Student: The target is a thioesterase from Pseudomonadota.

Target sequence: MPFVTTRKILFGDCDPAGIVYTPRISYFVIEAIHEFLSHQLGGEGLRKLFAMGVMPPARALSIEFLAPMAWDDLICVHVSRGPLGRTSFSFAVEGVGASGEACFRASMTQVCVCPDSKQPVELPEALRQALSSTSD

Starting minibinder: SNRLPFPELRLPSGDIAREVESDHPGFDYVLYLRRGDADVVVELEPEMPDSISIEVESDNGKNLVIVPLDTPPAEVAAIAEDLLRKAQ

Predicted structure:
């Protein structure tokens, strides 16, 4: 069951032609993932992760651009859980316009690391449960 | 601070992405390569700290991959090569 949030495209997100500046889309993806994590962890998503003793740096983010987005567009951003590994977790993200047209698709993989050593560590049980607690 | 820690990128194919001056505000240099109809740009990601973006654009579409700044250049090259093959 995907998590859904909305993002209104602002003038500041766009180039002079009024189309979303391509690198800005990575920000939409990360915002949506953070909102999902906060939802799953009962608010304060990143703060709760740090309290578990881990930091979750991005290992990779890939984005496919499917249709342009313009200022004042309202984009529905769907976040789905991807594979869970021993130290990694991932998300699939899709931005959909008001007409139902897919605007972008993305995937992001994050790795839990110890803040001090920067080495990968096993997902905390609370995080694994939060990412597994509802249907896929 | 506006440059990658490597001045060029040799792809598995043997092609080389080389440093060129960027026309974008706030960016001085990017690594650039053209293969057929596809353009490859590798640069520091403007929206994410300590990250590299690898972008390939052709008539068939645009794809972007973002990886950490400490990603080995060989891995960055492999990603660029994969994106170029998909663009062909």
């Amino acid at each position: 069951m995907p998590f859904v949030t909305t993002r209104k495209i602002l003038f500041g997100d766009c180039d002079p032609a009024g189309i979303v500046y391509t690198p800005r889309i990575s920000y939409f993806v990360i915002e949506a993932i953070h909102e999902f994590l906060s939802h799953q962890l009962g608010g304060e998503g990143l703060r709760k992760l740090f309290a578990m003793g881990v930091m979750p740096p991005a290992r990779a983010l890939s984005i496919e651009f499917l249709a342009p987005m313009a200022w004042d567009d309202l984009i529905c951003v769907h976040v789905s859980r991807g594979p869970l590994g021993r130290t990694s977790f991932s998300f699939a993200v899709e931005g959909v316009g008001a007409s139902g047209e897919a605007c972008f698709r993305a995937s992001m993989t994050q790795v839990c690391v110890c803040p001090d050593s920067k080495q990968p560590v096993e997902l905390p049980e609370a995080l694994r449960q939060a990412l597994s607690s509802t249907s896929d | 601070s506006n440059r990658l820690p490597f001045p060029e990128l040799r792809l598995p194919s043997g092609d080389i992405a080389r440093e060129v001056e960027s026309d974008h505000p706030g960016f001085d240099y990017v690594l650039y390569l053209r293969r057929g109809d596809a353009d490859v740009v590798v640069e520091l990601e403007p929206e994410m700290p300590d990250s590299i973006s690898i972008e390939v654009e052709s008539d068939n579409g645009k794809n972007l991959v973002i990886v950490p700044l400490d990603t080995p250049p060989a891995e960055v090259a492999a990603i660029a090569e994969d994106l170029l093959r998909k663009a062909q």

Every structure and every verdict on binding here is computed rather than measured.

Would the binder replacement N63Y count as an affinity-maturing change?

Tutor: Yes, it is predicted to mature affinity. The starting design cannot be placed reliably on the target, whereas this variant can, with Y63 on the binder's sixth strand resting against target E64. The broad ring probably offers more packing surface than asparagine. This variant becomes the reference, the best design so far, on which the next step builds.

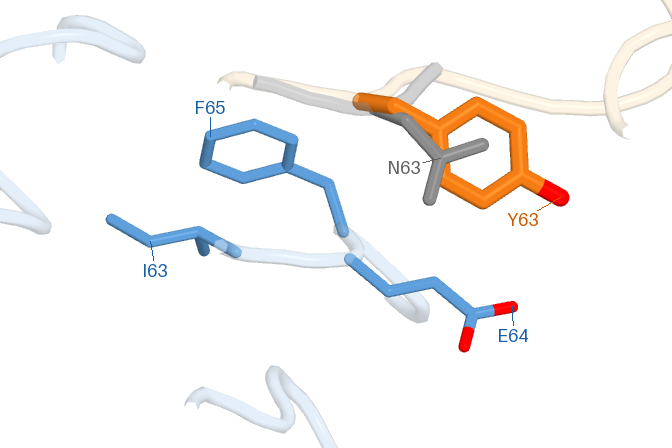
N63Y beside target I63, E64 and F65, with the old side chain gray, the new one orange and the target's residues blue. Each close-up shows one of several predicted models, with close polar atoms joined by dashes; only those that persist from model to model count as bonds in the text.

Student: Where does V65T, on the same strand, stand relative to the reference?

Tutor: Ahead of it in predicted binding. Valine only leans on target S62, while threonine makes a hydrogen bond to it. The two are similar in shape and both suit a strand, so the benefit likely comes from giving the serine a polar partner. T65 is carried forward.

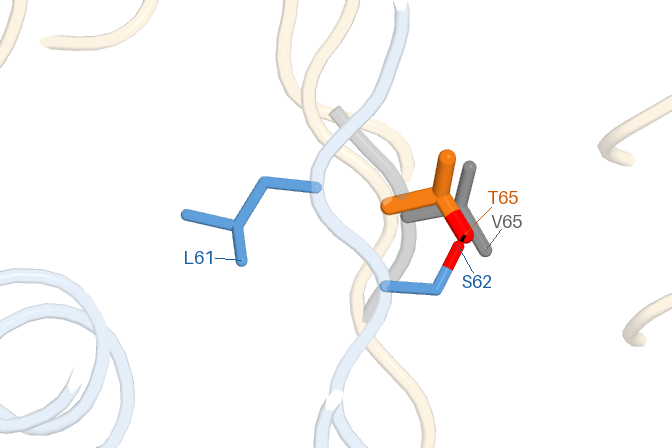
V65T with target L61 and S62.

Student: What happens to affinity when E47V, K62R and L64Y are introduced together?

Tutor: Predicted affinity falls sharply, and no dependable complex emerges. In the reference, binder loop residue E47 hydrogen-bonds to target Y27. On the sixth strand, binder K62 hydrogen-bonds to target T22, and binder L64 lies against target F65. Any of these contacts could suffer, so this step cannot assign the blame. All three replacements are dropped.

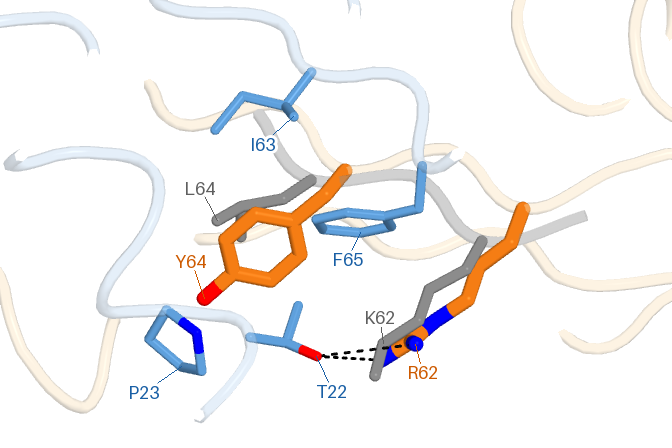
K62R and L64Y with target T22, P23, I63 and F65.

Student: Would K62I alone hurt how the binder sticks?

Tutor: Yes, it's predicted to hurt badly. Besides bonding to target T22, the lysine lies against T22 and F65 and pairs its backbone with F65. Isoleucine is shorter, branched and has no polar tip, which may be why the binder's placement becomes uncertain. K62 stays.

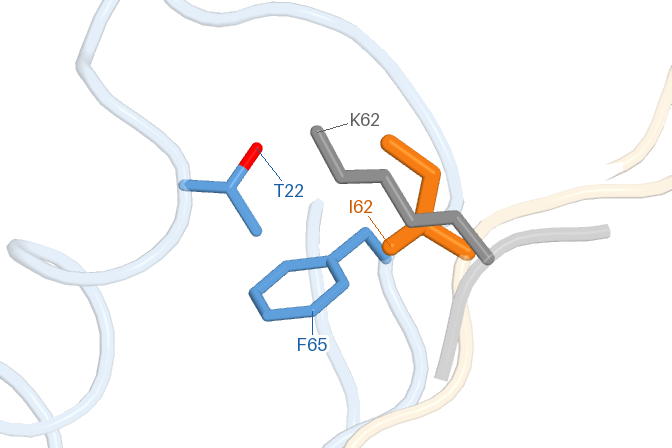
K62I with target T22 and F65.

Student: Would L31A be considered affinity-maturing?

Tutor: No, predicted affinity stays about flat. At this position on the binder's third strand, neither leucine nor alanine keeps up any contact with the target, so trimming the side chain seems to cost the interface little. The reference keeps L31.

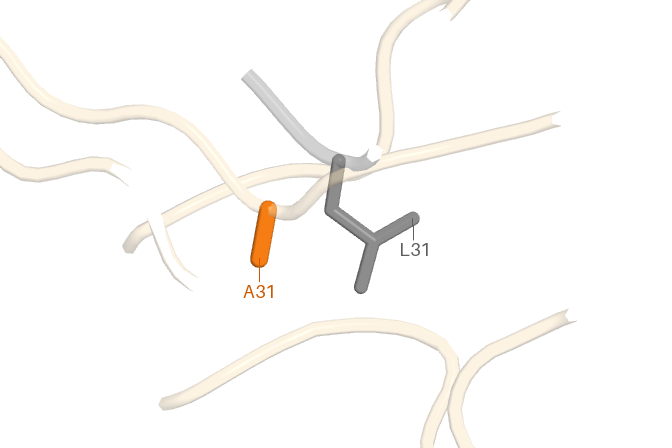
L31A, with no target residue near enough to be drawn.

Student: Where does I66Y stand against the reference?

Tutor: Behind it in the predictions. Like isoleucine, tyrosine at this sixth-strand position touches target L61 and pairs with its backbone, and it also reaches target S26. However, binder V67 loses its contact with target A60, suggesting that the larger ring nudges the strand out of place. I66 is retained.

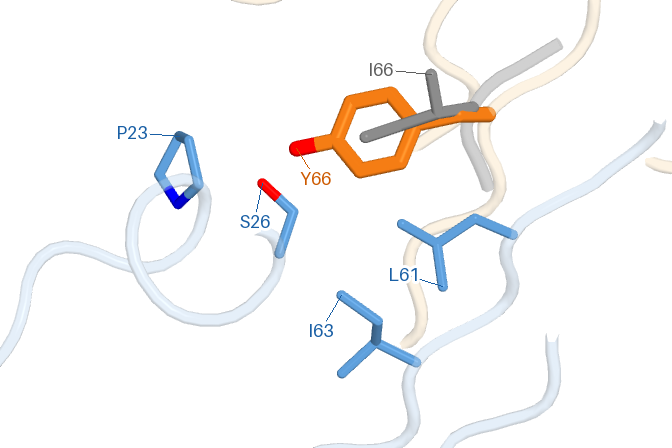
I66Y with target P23, S26, L61 and I63.

Student: What happens to affinity with L64W?

Tutor: Modelled affinity drops steeply. Binder L64 shares a backbone hydrogen bond with target I63 and fits its side chain against target F65. With tryptophan, there is no convincing bound arrangement. It is hydrophobic too, but its rigid double ring is probably a poor fit for the space leucine fills. L64 stays.

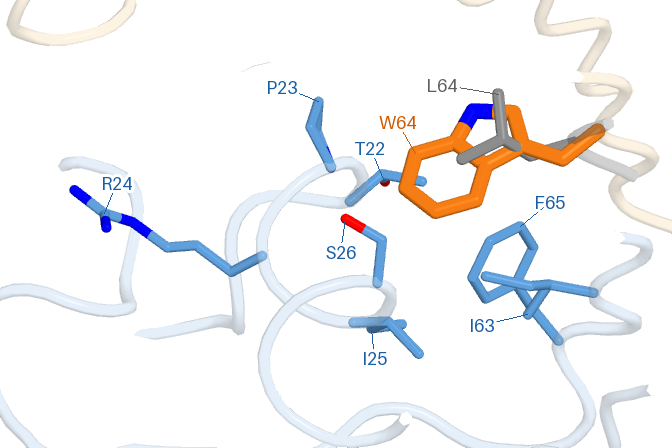
L64W with nearby target residues, including T22, S26, I63 and F65.

Student: Would P68Y hurt binding?

Tutor: Yes, it's expected to. Binder P68, far along the sixth strand, sits against target R59, whereas tyrosine meets target P57 instead. The new contact apparently fails to make up for the old one, so the proline remains.

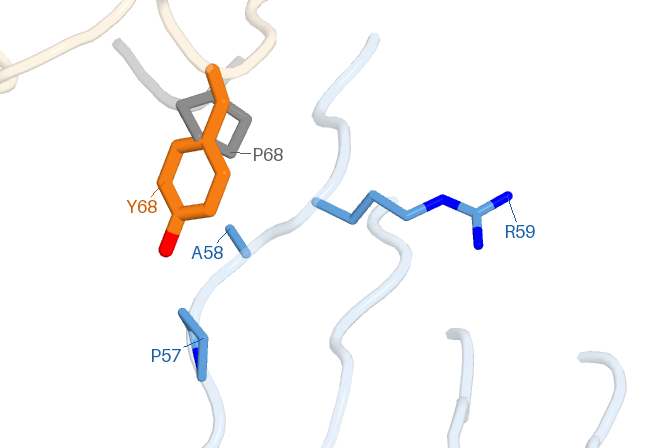
P68Y with target P57, A58 and R59.

Student: Would Y63N, restoring the asparagine, mature affinity?

Tutor: No, it erodes predicted affinity severely. In the current reference, binder Y63 both rests on target E64 and hydrogen-bonds to it. Asparagine still touches E64 but lacks that bond and the ring's surface. This agrees with the first step and suggests that T65 cannot cover for the tyrosine, which is kept.

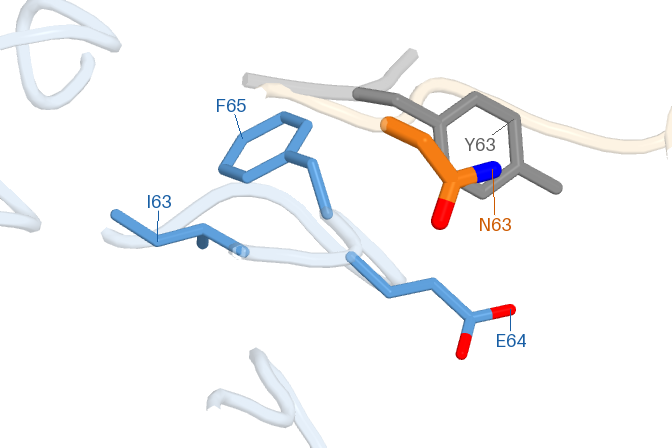
Y63N with target I63, E64 and F65.

Student: How does S53F compare with the reference?

Tutor: It comes out ahead in computed binding. Serine, on the binder's fifth strand, has no lasting contact with the target, while phenylalanine just grazes target P23. Aromatic rings generally pair well with proline, though so light a touch may not explain the whole gain. F53 joins the reference.

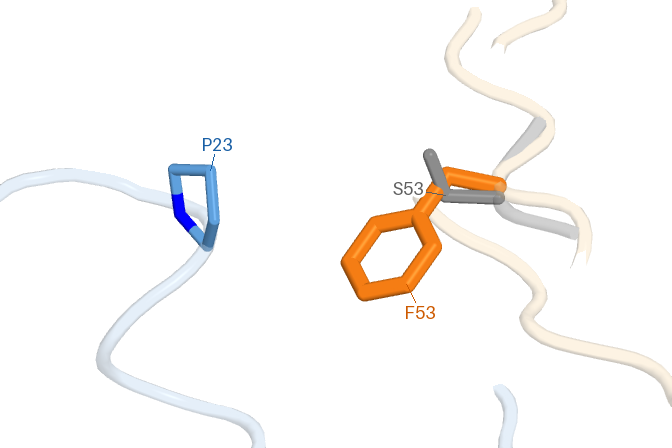
S53F with target P23.

Student: What does I66V do to affinity?

Tutor: Predicted affinity falls. Valine preserves both the backbone hydrogen bond and the packing with target L61, so the contacts alone don't explain it. With one carbon fewer, it may fill the space less snugly. Since the larger tyrosine also trails, isoleucine seems well sized here, and it stays.

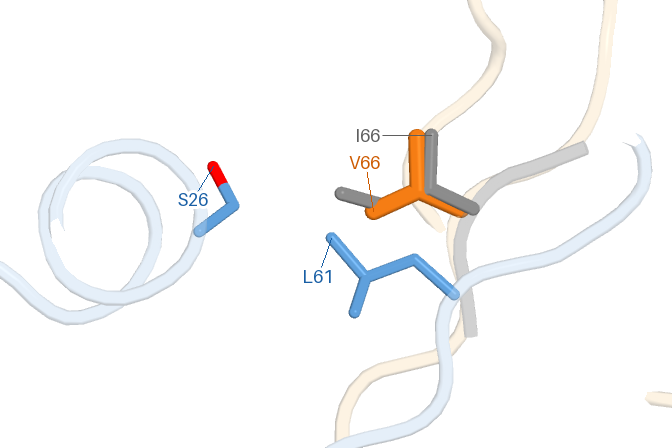
I66V with target S26 and L61.

Student: Would V67W weaken the binder's hold?

Tutor: Yes, the predicted loss is large. Valine and tryptophan at this sixth-strand position both meet target A60. Binder T65 even gains a hydrogen bond to the backbone of target L61 and packing against target S62, so the contacts don't account for the result. Perhaps the bulky ring strains the strand's fit. V67 is kept.

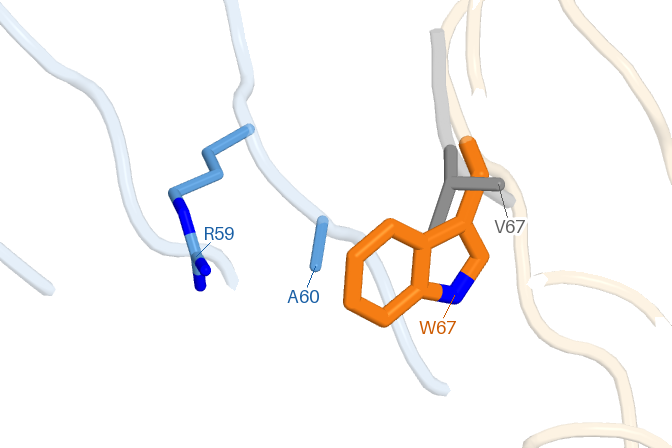
V67W with target R59 and A60.

Student: Is P68Q an affinity-maturing replacement?

Tutor: No, computed affinity is essentially flat. Glutamine maintains the contact with target R59, although binder L64 stops packing against target I63. Taken with P68Y, this suggests that staying against R59 matters more than having proline itself. The reference is unchanged.

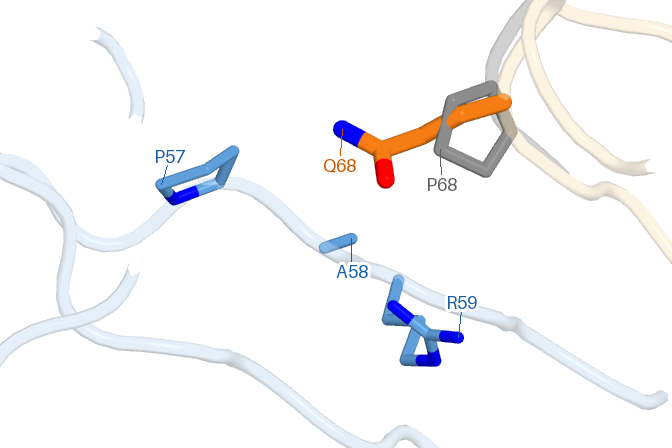
P68Q with target P57, A58 and R59.

Student: Where does Y63K stand?

Tutor: Far behind the reference in predicted binding. Lysine touches target E64, as tyrosine does, but no salt bridge appears despite their opposite charges. Elsewhere, binder E45 picks up a contact with target P23, while binder K62 loses its packing against target T22. With asparagine also faring poorly, the aromatic ring looks like the useful feature, and Y63 stays.

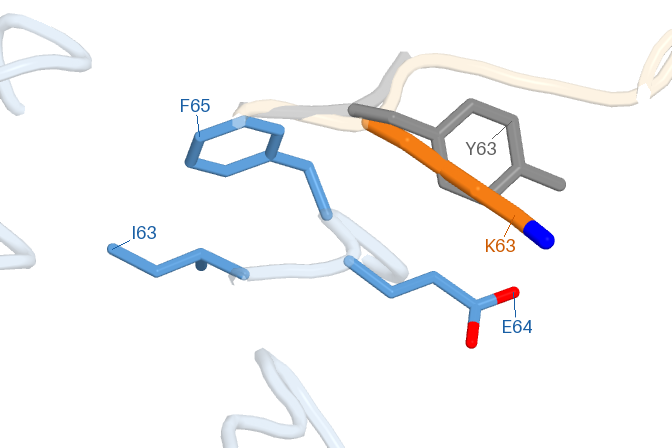
Y63K with target I63, E64 and F65.

Student: What happens to affinity when D23R is introduced?

Tutor: It is predicted to hold roughly steady. This binder loop position has no persistent contact with the target as either aspartate or arginine, which is probably why even reversing the charge makes little difference. The replacement is not carried forward.

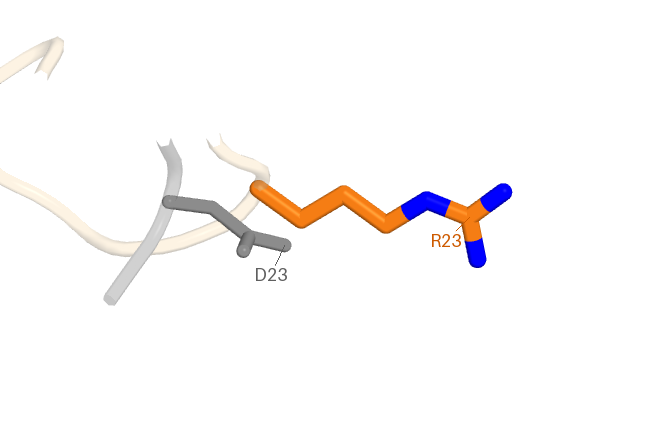
D23R, with no target residue close enough to appear.

Student: Would V67Q hurt how the binder sticks?

Tutor: Yes, it's predicted to hurt a great deal. Binder V67 sits against target A60, and with glutamine the binder has no well-defined position on the target. Given the tryptophan result too, a compact, nonpolar side chain that favors strands seems to suit the spot facing this alanine. V67 remains.

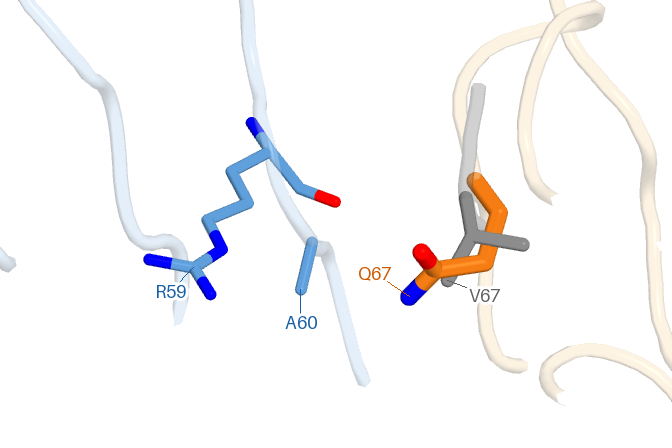
V67Q with target R59 and A60.

Student: Would L64R count as affinity maturation?

Tutor: No, it erodes modelled affinity heavily, leaving no trustworthy structure for the complex. Binder L64 nestles against target I63 and F65 while pairing with the I63 backbone. Arginine would bring extra length and a charge to that hydrophobic patch. As tryptophan also does badly, both size and nonpolar character probably matter. L64 is retained.

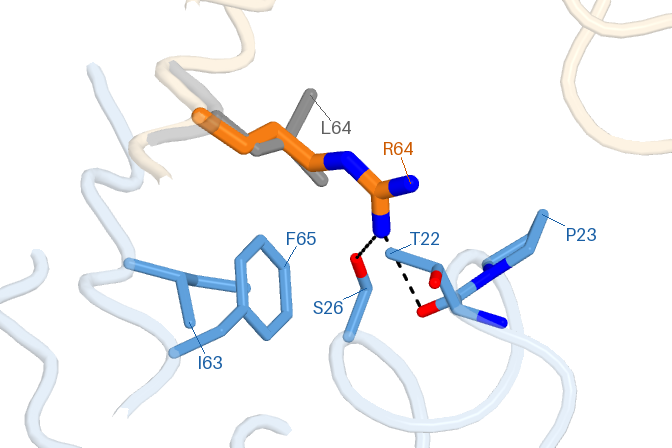
L64R with target T22, P23, S26, I63 and F65.

Student: Where does a variant with Y29I, E43Y and A74D stand relative to the reference?

Tutor: Ahead of it in predicted binding. On the binder's fourth strand, E43 has no regular target partner, but Y43 settles against target P23. Binder H24 also gains a contact with target Y21, and binder E45 a hydrogen bond to it. Binder positions 29, on the third strand, and 74, in the helix, make no consistent target contact before or after. E43Y has the most visible role, but none of the three is tried alone, so the credit belongs to the set. All three are carried forward.

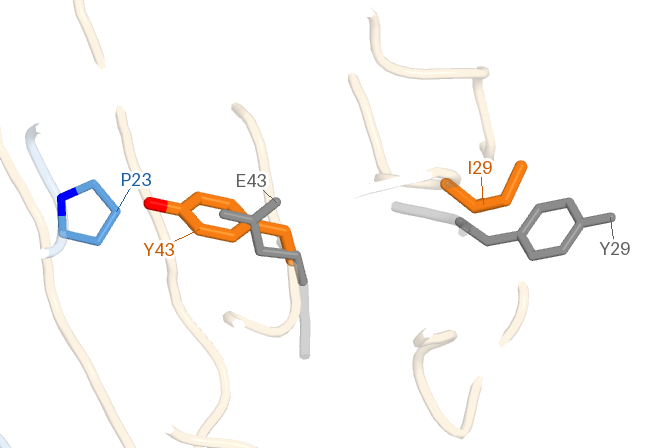
E43Y and Y29I, with target P23.

Student: Which design is best overall?

Tutor: The one from that step, carrying Y29I, E43Y, S53F, N63Y, V65T and A74D. Its predicted binding is far better than that of the start, and its interface is modelled with confidence.

Final sequence: SNRLPFPELRLPSGDIAREVESDHPGFDIVLYLRRGDADVVVYLEPEMPDSIFIEVESDNGKYLTIVPLDTPPDEVAAIAEDLLRKAQ

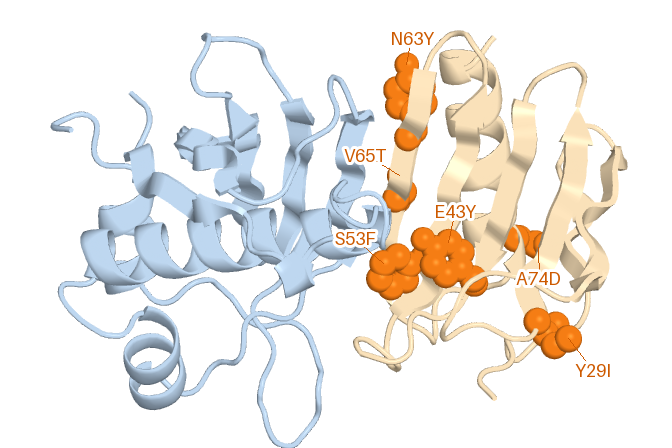
The whole final complex, with the target pale blue, the binder pale orange and the side chains that differ from the start as orange spheres.

Student: So what does this target want from a binder?

Tutor: The predictions favor a binder strand paired with the target's own, with backbone hydrogen bonds from binder positions 62, 64 and 66 to target F65, I63 and L61, respectively. At those positions they favor a lysine that bonds to target T22, a leucine against target I63 and F65, and an isoleucine against target L61. In between, they prefer tyrosine at binder 63 over target E64, and threonine at binder 65 as a hydrogen-bonding partner for target S62. Binder 67 does best as valine, although its contact with target A60 is not a steady feature of the final model. Binder 68 accepts proline or glutamine beside target R59.

Beyond the strand, the favored design sets the aromatic Y43 and F53 against target P23. It also gives two target tyrosines a glutamate hydrogen bond and a packing neighbor each: binder E45 and H24 for Y21, and binder E47 and M48 for Y27.

The predictions argue against large aromatic rings at binder 64, 66, 67 and 68, and against long polar or charged side chains at 64 and 67. They also disfavor shrinking 66, giving up the ring at 63, or trading the lysine at 62 for isoleucine. Added bulk pays off at 63 and appears welcome around target P23, but along the rest of the paired strand the predictions favor a close match in size and polarity.